How does a small protein grip a surface where greasy side chains lie among polar loops? It has to cover the nonpolar groups closely while offering hydrogen bonds to the polar groups it takes away from water. That is the problem facing an 85-residue minibinder against our target, a virion structural protein. All structures here are computed, and each outcome comes from comparing modelled interfaces, with nothing measured.

Target sequence: MAEFSNYLENAIVNAVLRNTSYTSPTTVYVGLYTTDPTDADSGTEVSGGSYARVSVAFDAPSNGVTQNTSDLTFPTATASWGTVTHIALHDASSGGNMLFHTPLDTSKAIDSGDIFKITSGNLTVTLA

Starting binder: SDSSKKYRIKFTFPNGVTPAMDVEPLTPEELKIARKNMKNILKRGEMFLYKIAKAILKFLEKKSSGELKKKYKEVIKDLEEAEKQ

Predicted starting complex, target first:
């Protein structure tokens, strides 16, 4: 199940109880992890091998608004990325703050030449 | 915070992610603070934060009873009226 990060939970609490401003991102970035990031972003994110986070539009949650769904295709790996077990949403293309995290239904080893794809709504991995 | 009273709320985002978080009931004093701060959030146009926080208040209202439930309802009504401004 997907979870809010500690960062985002604290941002919500601080805004509501301490009147602290929080500017939400309009674009978020999906990152891949080989170990559980946890709520604290303490896992191991993939690096090297042409890995880059993939951007996706970010909107507020809705009750009953039809969501746009699209596949997210990562760059072709040029070296092993390891075995991806989790994904997360971040507020920057590198660094930044983790906003959400979720385990994959099935972990996937990504080797040189592989393409990792996330189908929307299902987090399905597709290897080329 | 006291883990014996945590509830779990789930959100649905347009990109298909359905994250959840644990929330705790607000005290009456915290609810008064939230009422004021959420009006400020609305005035600043921080709609992402406002929508999440309002959904949390509605969820906690449904879990509450008695006088506290009435206070949640009053706050939610006040916020929804402010939205029409």
């Amino acid at each position: 199940m997907a979870e809010f990060s500690n960062y985002l939970e604290n941002a919500i609490v601080n805004a509501v109880l301490r009147n602290t401003s929080y500017t939400s991102p309009t674009t978020v970035y999906v990152g891949l992890y080989t170990t559980d990031p946890t709520d604290a972003d303490s896992g191991t994110e993939v690096s090297g091998g042409s890995y880059a986070r993939v951007s996706v539009a970010f909107d507020a949650p809705s009750n009953g608004v039809t969501q746009n769904t699209s596949d997210l295709t990562f760059p072709t790996a040029t070296a092993s990325w390891g075995t991806v077990t989790h994904i997360a949403l971040h507020d920057a293309s590198s660094g930044g703050n983790m906003l959400f995290h979720t385990p994959l239904d099935t972990s996937k080893a990504i080797d040189s030449g592989d393409i990792f794809k996330i189908t929307s709504g299902n987090l399905t991995v597709t290897l080329a | 915070s006291d883990s014996s009273k945590k509830y779990r709320i789930k959100f649905t985002f347009p990109n298909g992610v359905t994250p959840a978080m644990d929330v705790e009931p607000l005290t009456p004093e915290e609810l008064k603070i939230a009422r004021k701060n959420m009006k400020n959030i609305l005035k600043r146009g921080e709609m992402f934060l406002y929508k999440i926080a309002k959904a949390i208040l509605k969820f906690l209202e449904k879990k509450s009873s008695g006088e506290l439930k009435k206070k949640y309802k009053e706050v939610i009504k006040d916020l929804e009226e402010a939205e029409k401004q």

Each variant is built on the current lead, the best design so far, and compared with it.

## Pro14 to Leu

Pro14 sits in a loop of the starting binder, which cannot be placed reliably on the target, so its contacts are unknown. What happens if it becomes a larger, more flexible leucine?

Prediction: The variant scores below the start, which remains the current lead. Its placement is also uncertain, so contacts cannot explain the result.

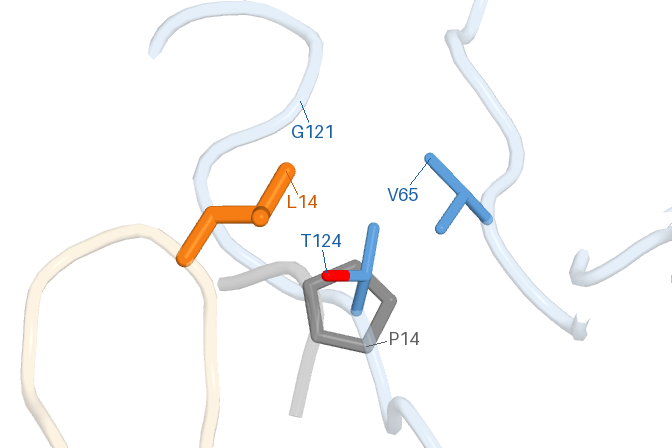
Pro14 to Leu near target Val65, Gly121 and Thr124, with the old binder laid onto the new pose, the old side chain in gray, the new one in orange and target residues in blue. Only one of the repeated predictions is pictured each time, with dashes for its possible hydrogen bonds; the description keeps to bonds found in a majority of the models.

## Leu49 to Ile

Leu49, in the binder's second helix, likewise has no contacts we can trust. Does it matter if its branch moves one carbon closer to the backbone?

Prediction: The modelled interaction gets stronger, and this variant becomes the current lead. The binder now takes a defined position, with Ile49 against target Ile12 and Tyr22. Since the two side chains are isomers, the gain probably comes from shape.

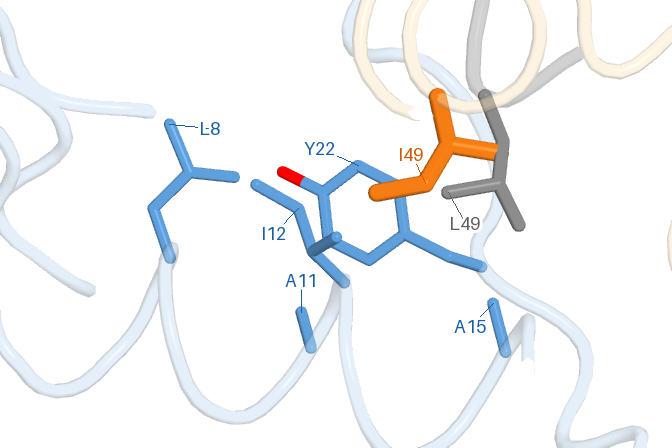
Leu49 to Ile, with target Leu8, Ala11, Ile12, Ala15 and Tyr22.

## Arg44 to Ser

From the binder's first helix, Arg44 hydrogen-bonds to target Asn19 and rests against Ser21. Can a small hydroxyl side chain do the same job?

Prediction: The mutation is predicted to diminish binding sharply and is dropped. No reliable complex emerges. Serine can form hydrogen bonds, but is probably too short to reach this target loop.

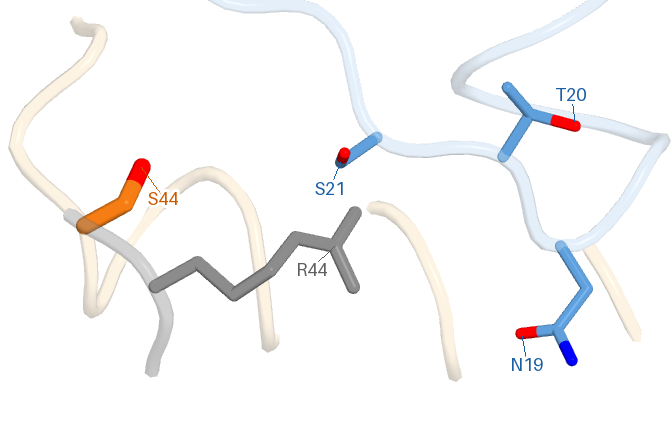
Arg44 to Ser, beside target Asn19, Thr20 and Ser21.

## Asn37 to Ser

Asn37, on the same binder helix, hydrogen-bonds to the backbone of target Val16 and touches both Val16 and Asn19. How does serine fare where the change in length is smaller?

Prediction: This variant scores far below the current lead, and its position on the target becomes uncertain. The asparagine amide likely reaches a backbone carbonyl that the shorter hydroxyl cannot.

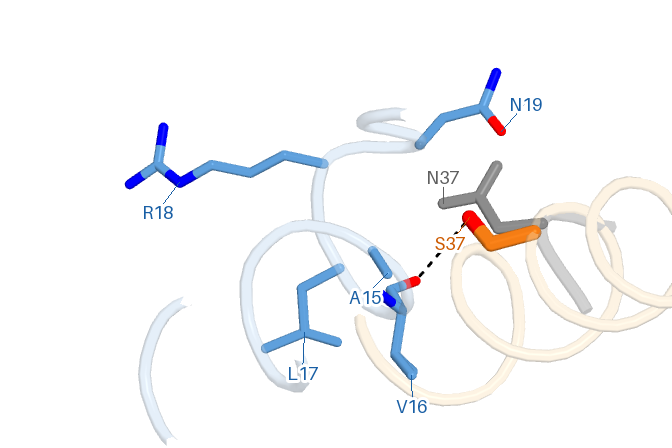
Asn37 to Ser, alongside the target stretch from Ala15 to Asn19.

## Glu46 to Lys

Glu46 lies in the loop between the binder's helices. It nestles against target Ser21 and Tyr22, hydrogen-bonding to the serine and to the tyrosine's backbone. What does reversing its charge do?

Prediction: The variant is expected to be a much weaker binder, so Glu46 stays. The complex is no longer well defined. Glutamate accepts hydrogen bonds, whereas lysine's ammonium group only donates them, a likely mismatch with a backbone NH.

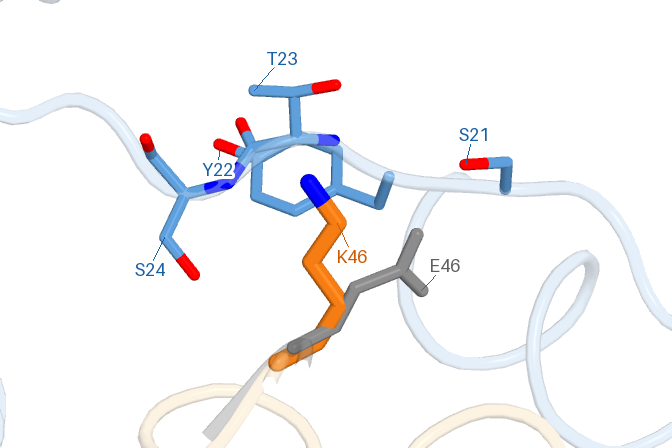
Glu46 to Lys near target Ser21 through Ser24, with the variant laid onto the earlier design's pose.

## Phe48 to Ile

Phe48, in the binder's second helix, contacts target Leu8, Tyr22 and Phe58. Will a nonpolar side chain without a ring serve here?

Prediction: The modelled interaction gets far weaker, and the mutation is set aside. With no dependable placement to inspect, we can only infer that isoleucine lacks the reach and flat face needed to span these residues.

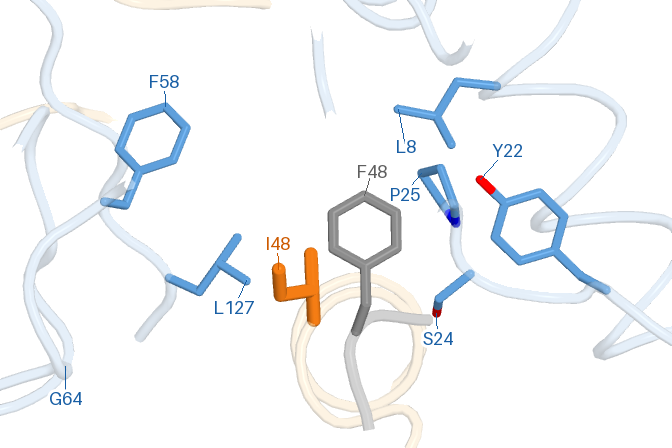
Phe48 to Ile, among target residues including Leu8, Tyr22, Pro25 and Phe58.

## Pro19 to Met

Pro19, in a binder loop, lies against target Ala2, Glu3, Phe4 and Phe100. What follows from trading its compact ring for a long, pliable side chain?

Prediction: Methionine scores below proline and is not kept. It still touches target Ala2, Phe4 and Phe100 but loses Glu3, and the binder shifts. Contacts form with target Met1 and Thr126, while binder Phe13 leaves target Phe100, and binder Arg44 and Glu46 no longer press against target Ser21. Proline's rigidity may help keep distant parts of the interface aligned.

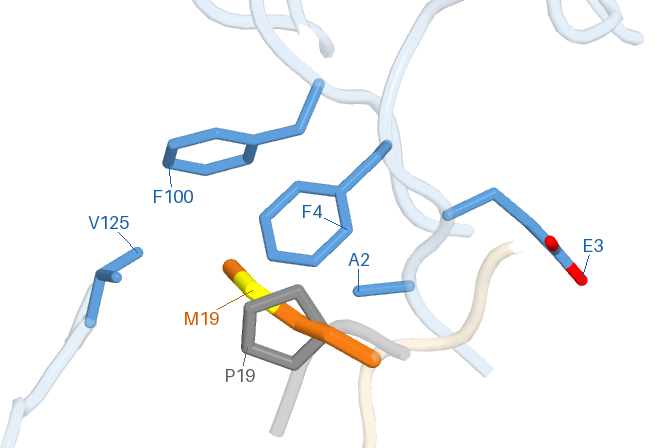
Pro19 to Met, with target Ala2, Glu3, Phe4, Phe100 and Val125.

## Val17 to Leu

In the same binder loop, Val17 only grazes target Ala2. What difference does a side chain one carbon longer make?

Prediction: Leucine is predicted to boost binding and joins Ile49 in the current lead. It meets target Phe58 and Phe100, suggesting that the extra length reaches an aromatic patch valine misses. Elsewhere, binder Phe13 gains contact with target Ala60 and binder Asn15 with target Phe58, while the backbone of binder Met47 hydrogen-bonds to target Ser24.

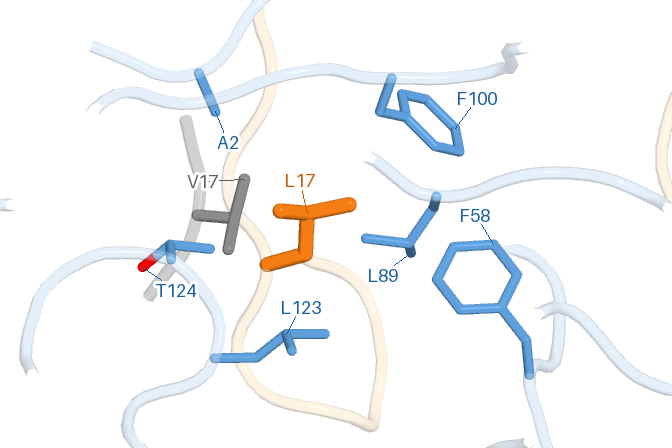
Val17 to Leu, near target Ala2, Phe58, Leu89 and Phe100.

## Ile9 to Phe

Ile9, on the binder's first strand, makes no consistent contact with the target. Does an aromatic ring here change anything?

Prediction: The variant scores above the current lead and replaces it. Phe9 lies against target Phe4, plausibly covering a ring beyond isoleucine's reach. The neighbouring binder loop also adjusts: Pro14 gains target Val65, Asn15 moves from target Phe58 to Gln67, and Phe13 lets go of target Ala60 and Pro61.

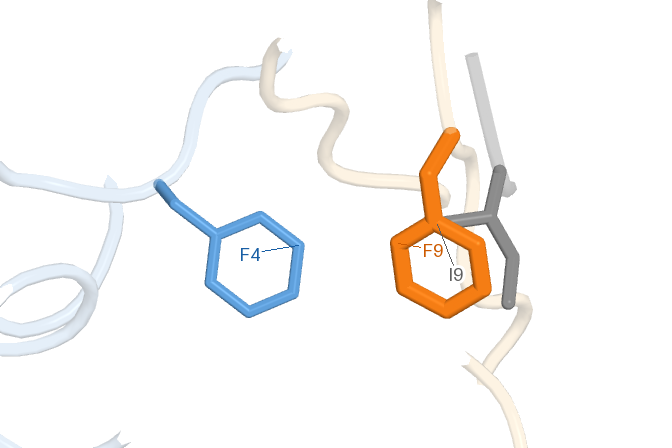
Ile9 to Phe, with target Phe4.

## Pro14 to Tyr

Binder Pro14 now rests on target Val65 and Gln67. How does a large ring bearing a hydroxyl suit this partly polar spot?

Prediction: The modelled interaction gets weaker, so proline stays. Tyr14 keeps target Val65, but both it and binder Asn15 lack contact with target Gln67. The loop may need proline's constrained backbone or its small size.

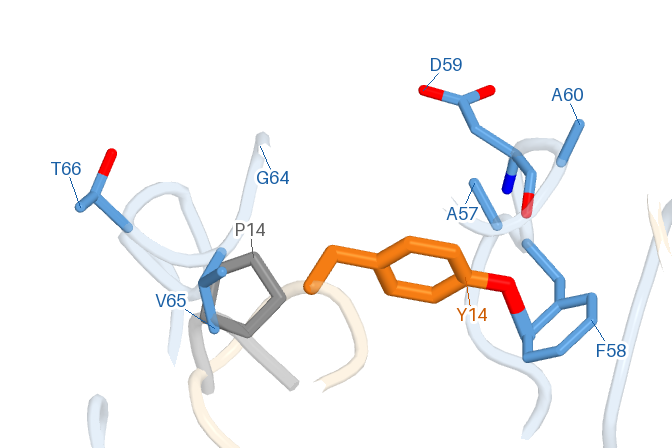
Pro14 to Tyr, near target Phe58, Gly64, Val65 and Thr66.

## Pro14 to Leu in a new setting

Binder Pro14 still touches target Val65 and Gln67. Does leucine behave differently now that the binder has a defined position?

Prediction: Once more the leucine variant is expected to be a weaker binder, and it is dropped. Leu14 contacts target Thr66, Gln67 and Leu123. Binder Thr12 picks up target Val65 and binder Phe13 target Leu89, but binder Leu17 loses target Phe100. As with tyrosine, replacing proline seems to disturb how the loop presents its other residues.

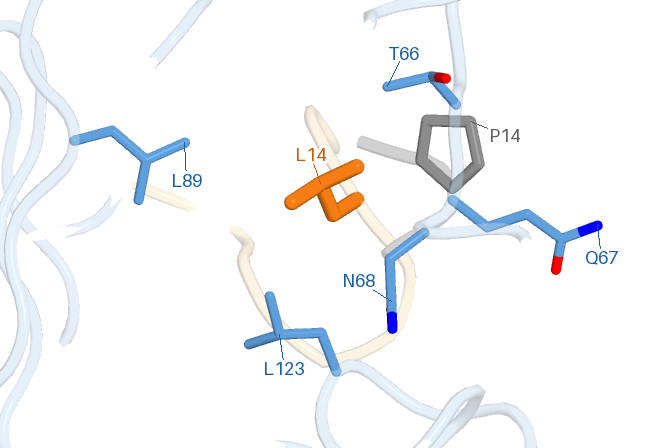
Pro14 to Leu near target Thr66, Gln67, Leu89 and Leu123, with the old binder laid onto the new pose.

## Lys51 to Arg

Lys51, in the binder's second helix, touches target Asn63. What if its positive charge is carried on a broader guanidinium group?

Prediction: The variant scores about level with the current lead, which stands. Arg51 forms a salt bridge with target Asp59 in place of the Asn63 contact. The cost of taking both charges from water may cancel the benefit of pairing them.

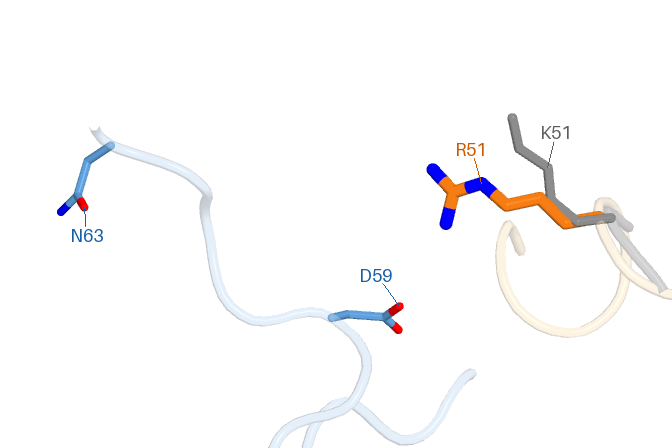
Lys51 to Arg, with target Asp59 and Asn63.

## Asn37 to Val

Recall that binder Asn37 touches target Val16 and Asn19 and hydrogen-bonds to the Val16 backbone. Could a nonpolar side chain of similar size suit that valine neighbour?

Prediction: Binding is predicted to diminish greatly, and Asn37 is retained. The binder no longer settles reliably on the target. Since neither serine nor valine substitutes, the amide's precisely placed hydrogen bond is probably what matters.

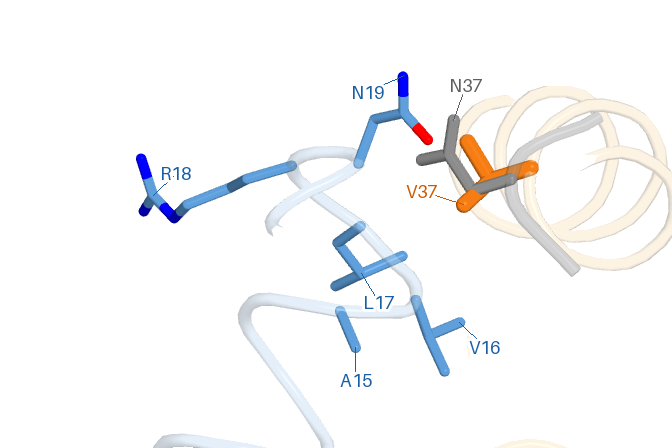
Asn37 to Val, alongside target Ala15 through Asn19.

## Met47 to Arg

Met47, in the binder's second helix, hydrogen-bonds through its backbone to target Ser24. What does a charged side chain do here?

Prediction: The modelled interaction is essentially unchanged, and methionine stays. Arg47 touches target Pro61, and the Ser24 bond is no longer seen. The two contacts may offset each other, or this side chain may simply matter little.

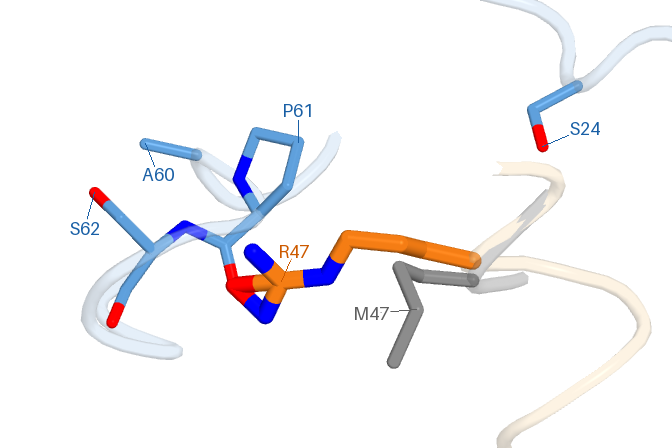
Met47 to Arg, near target Ser24, Ala60, Pro61 and Ser62.

## Phe11 to Tyr

Phe11, on the binder's first strand, leans on target Phe4. How does the interface respond to an added hydroxyl?

Prediction: The variant is expected to bind about as well as the current lead and is not carried forward. Tyr11 keeps the Phe4 contact, though binder Pro14 loses target Val65. The ring common to both residues probably does the work.

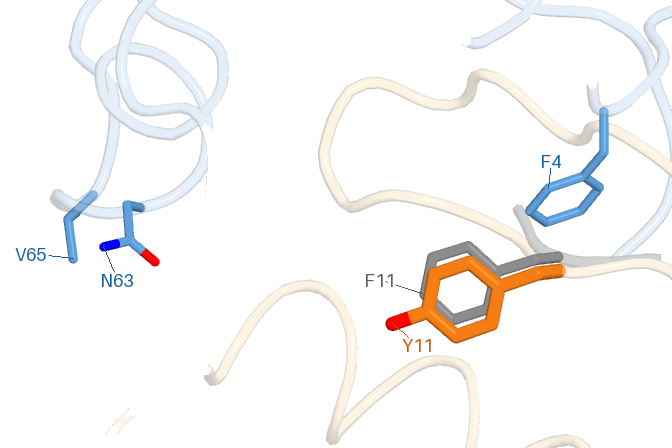
Phe11 to Tyr, with target Phe4, Asn63 and Val65.

## Ile49 to Arg

In the current lead, Ile49 sits against target Ala11, Ile12 and Tyr22. Can arginine, with its hydrocarbon stem and charged tip, take that place?

Prediction: Arginine scores far below isoleucine and leaves the binder without a trustworthy placement. This nonpolar patch, which appears to distinguish even leucine from isoleucine, probably has neither room for arginine nor a partner for its charge.

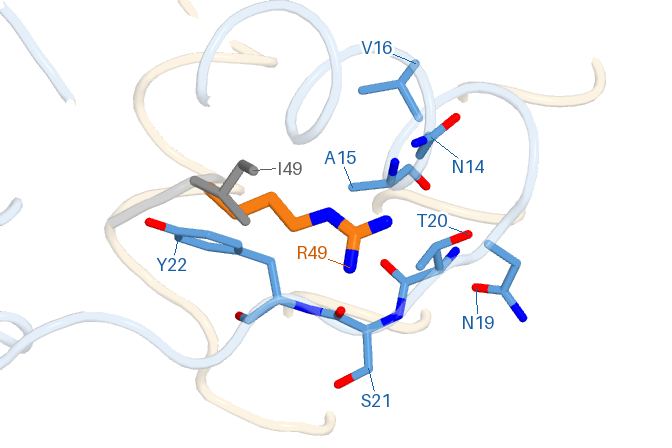
Ile49 to Arg near target Ala15, Val16, Asn19 and Tyr22, with the variant laid onto the earlier design's pose.

## What the target asks of a binder

The best design overall carries Leu49 to Ile, Val17 to Leu and Ile9 to Phe. It scores far above the start, and its interface is predicted with confidence.

Final binder: SDSSKKYRFKFTFPNGLTPAMDVEPLTPEELKIARKNMKNILKRGEMFIYKIAKAILKFLEKKSSGELKKKYKEVIKDLEEAEKQ

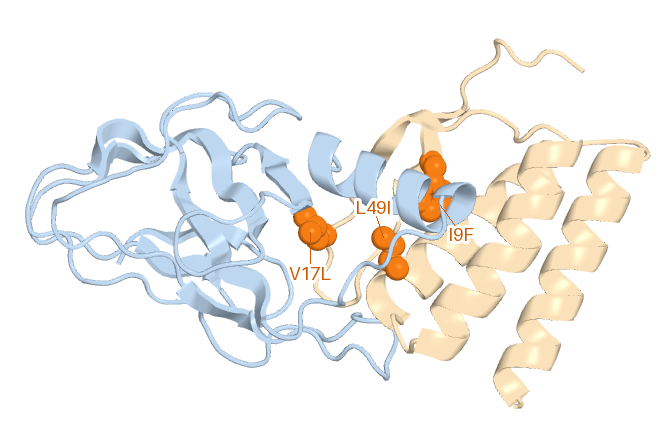
The whole final complex, with the target in pale blue, the binder in pale orange and the side chains that differ from the start as orange spheres.

The predictions favor closely fitted nonpolar residues on the binder's second helix: an aromatic ring at 48 against target Leu8, Tyr22 and Phe58, and isoleucine at 49 against target Ala11, Ile12 and Tyr22. Beside these, they favor polar groups of matching reach and chemistry, with binder Asn37 bonding to the backbone of target Val16, binder Arg44 to target Asn19, and binder Glu46 to target Ser21 and the Tyr22 backbone.

On the binder's first strand and the loop after it, they favor aromatic rings at 9 and 11 against target Phe4, leucine at 17 reaching target Phe100, and prolines at 14 and 19. Nearby, binder Ala20 pairs backbone to backbone with target Ala2 and Phe4, though no variant tests it.

Arginine at binder position 47 or 51 and tyrosine at 11 are tolerated without predicted gain. The predictions argue against replacing either proline with a bulkier residue, and most strongly against shortening the side chains at 37 and 44, reversing the charge at 46, removing the ring at 48 or putting a long, charged side chain at 49.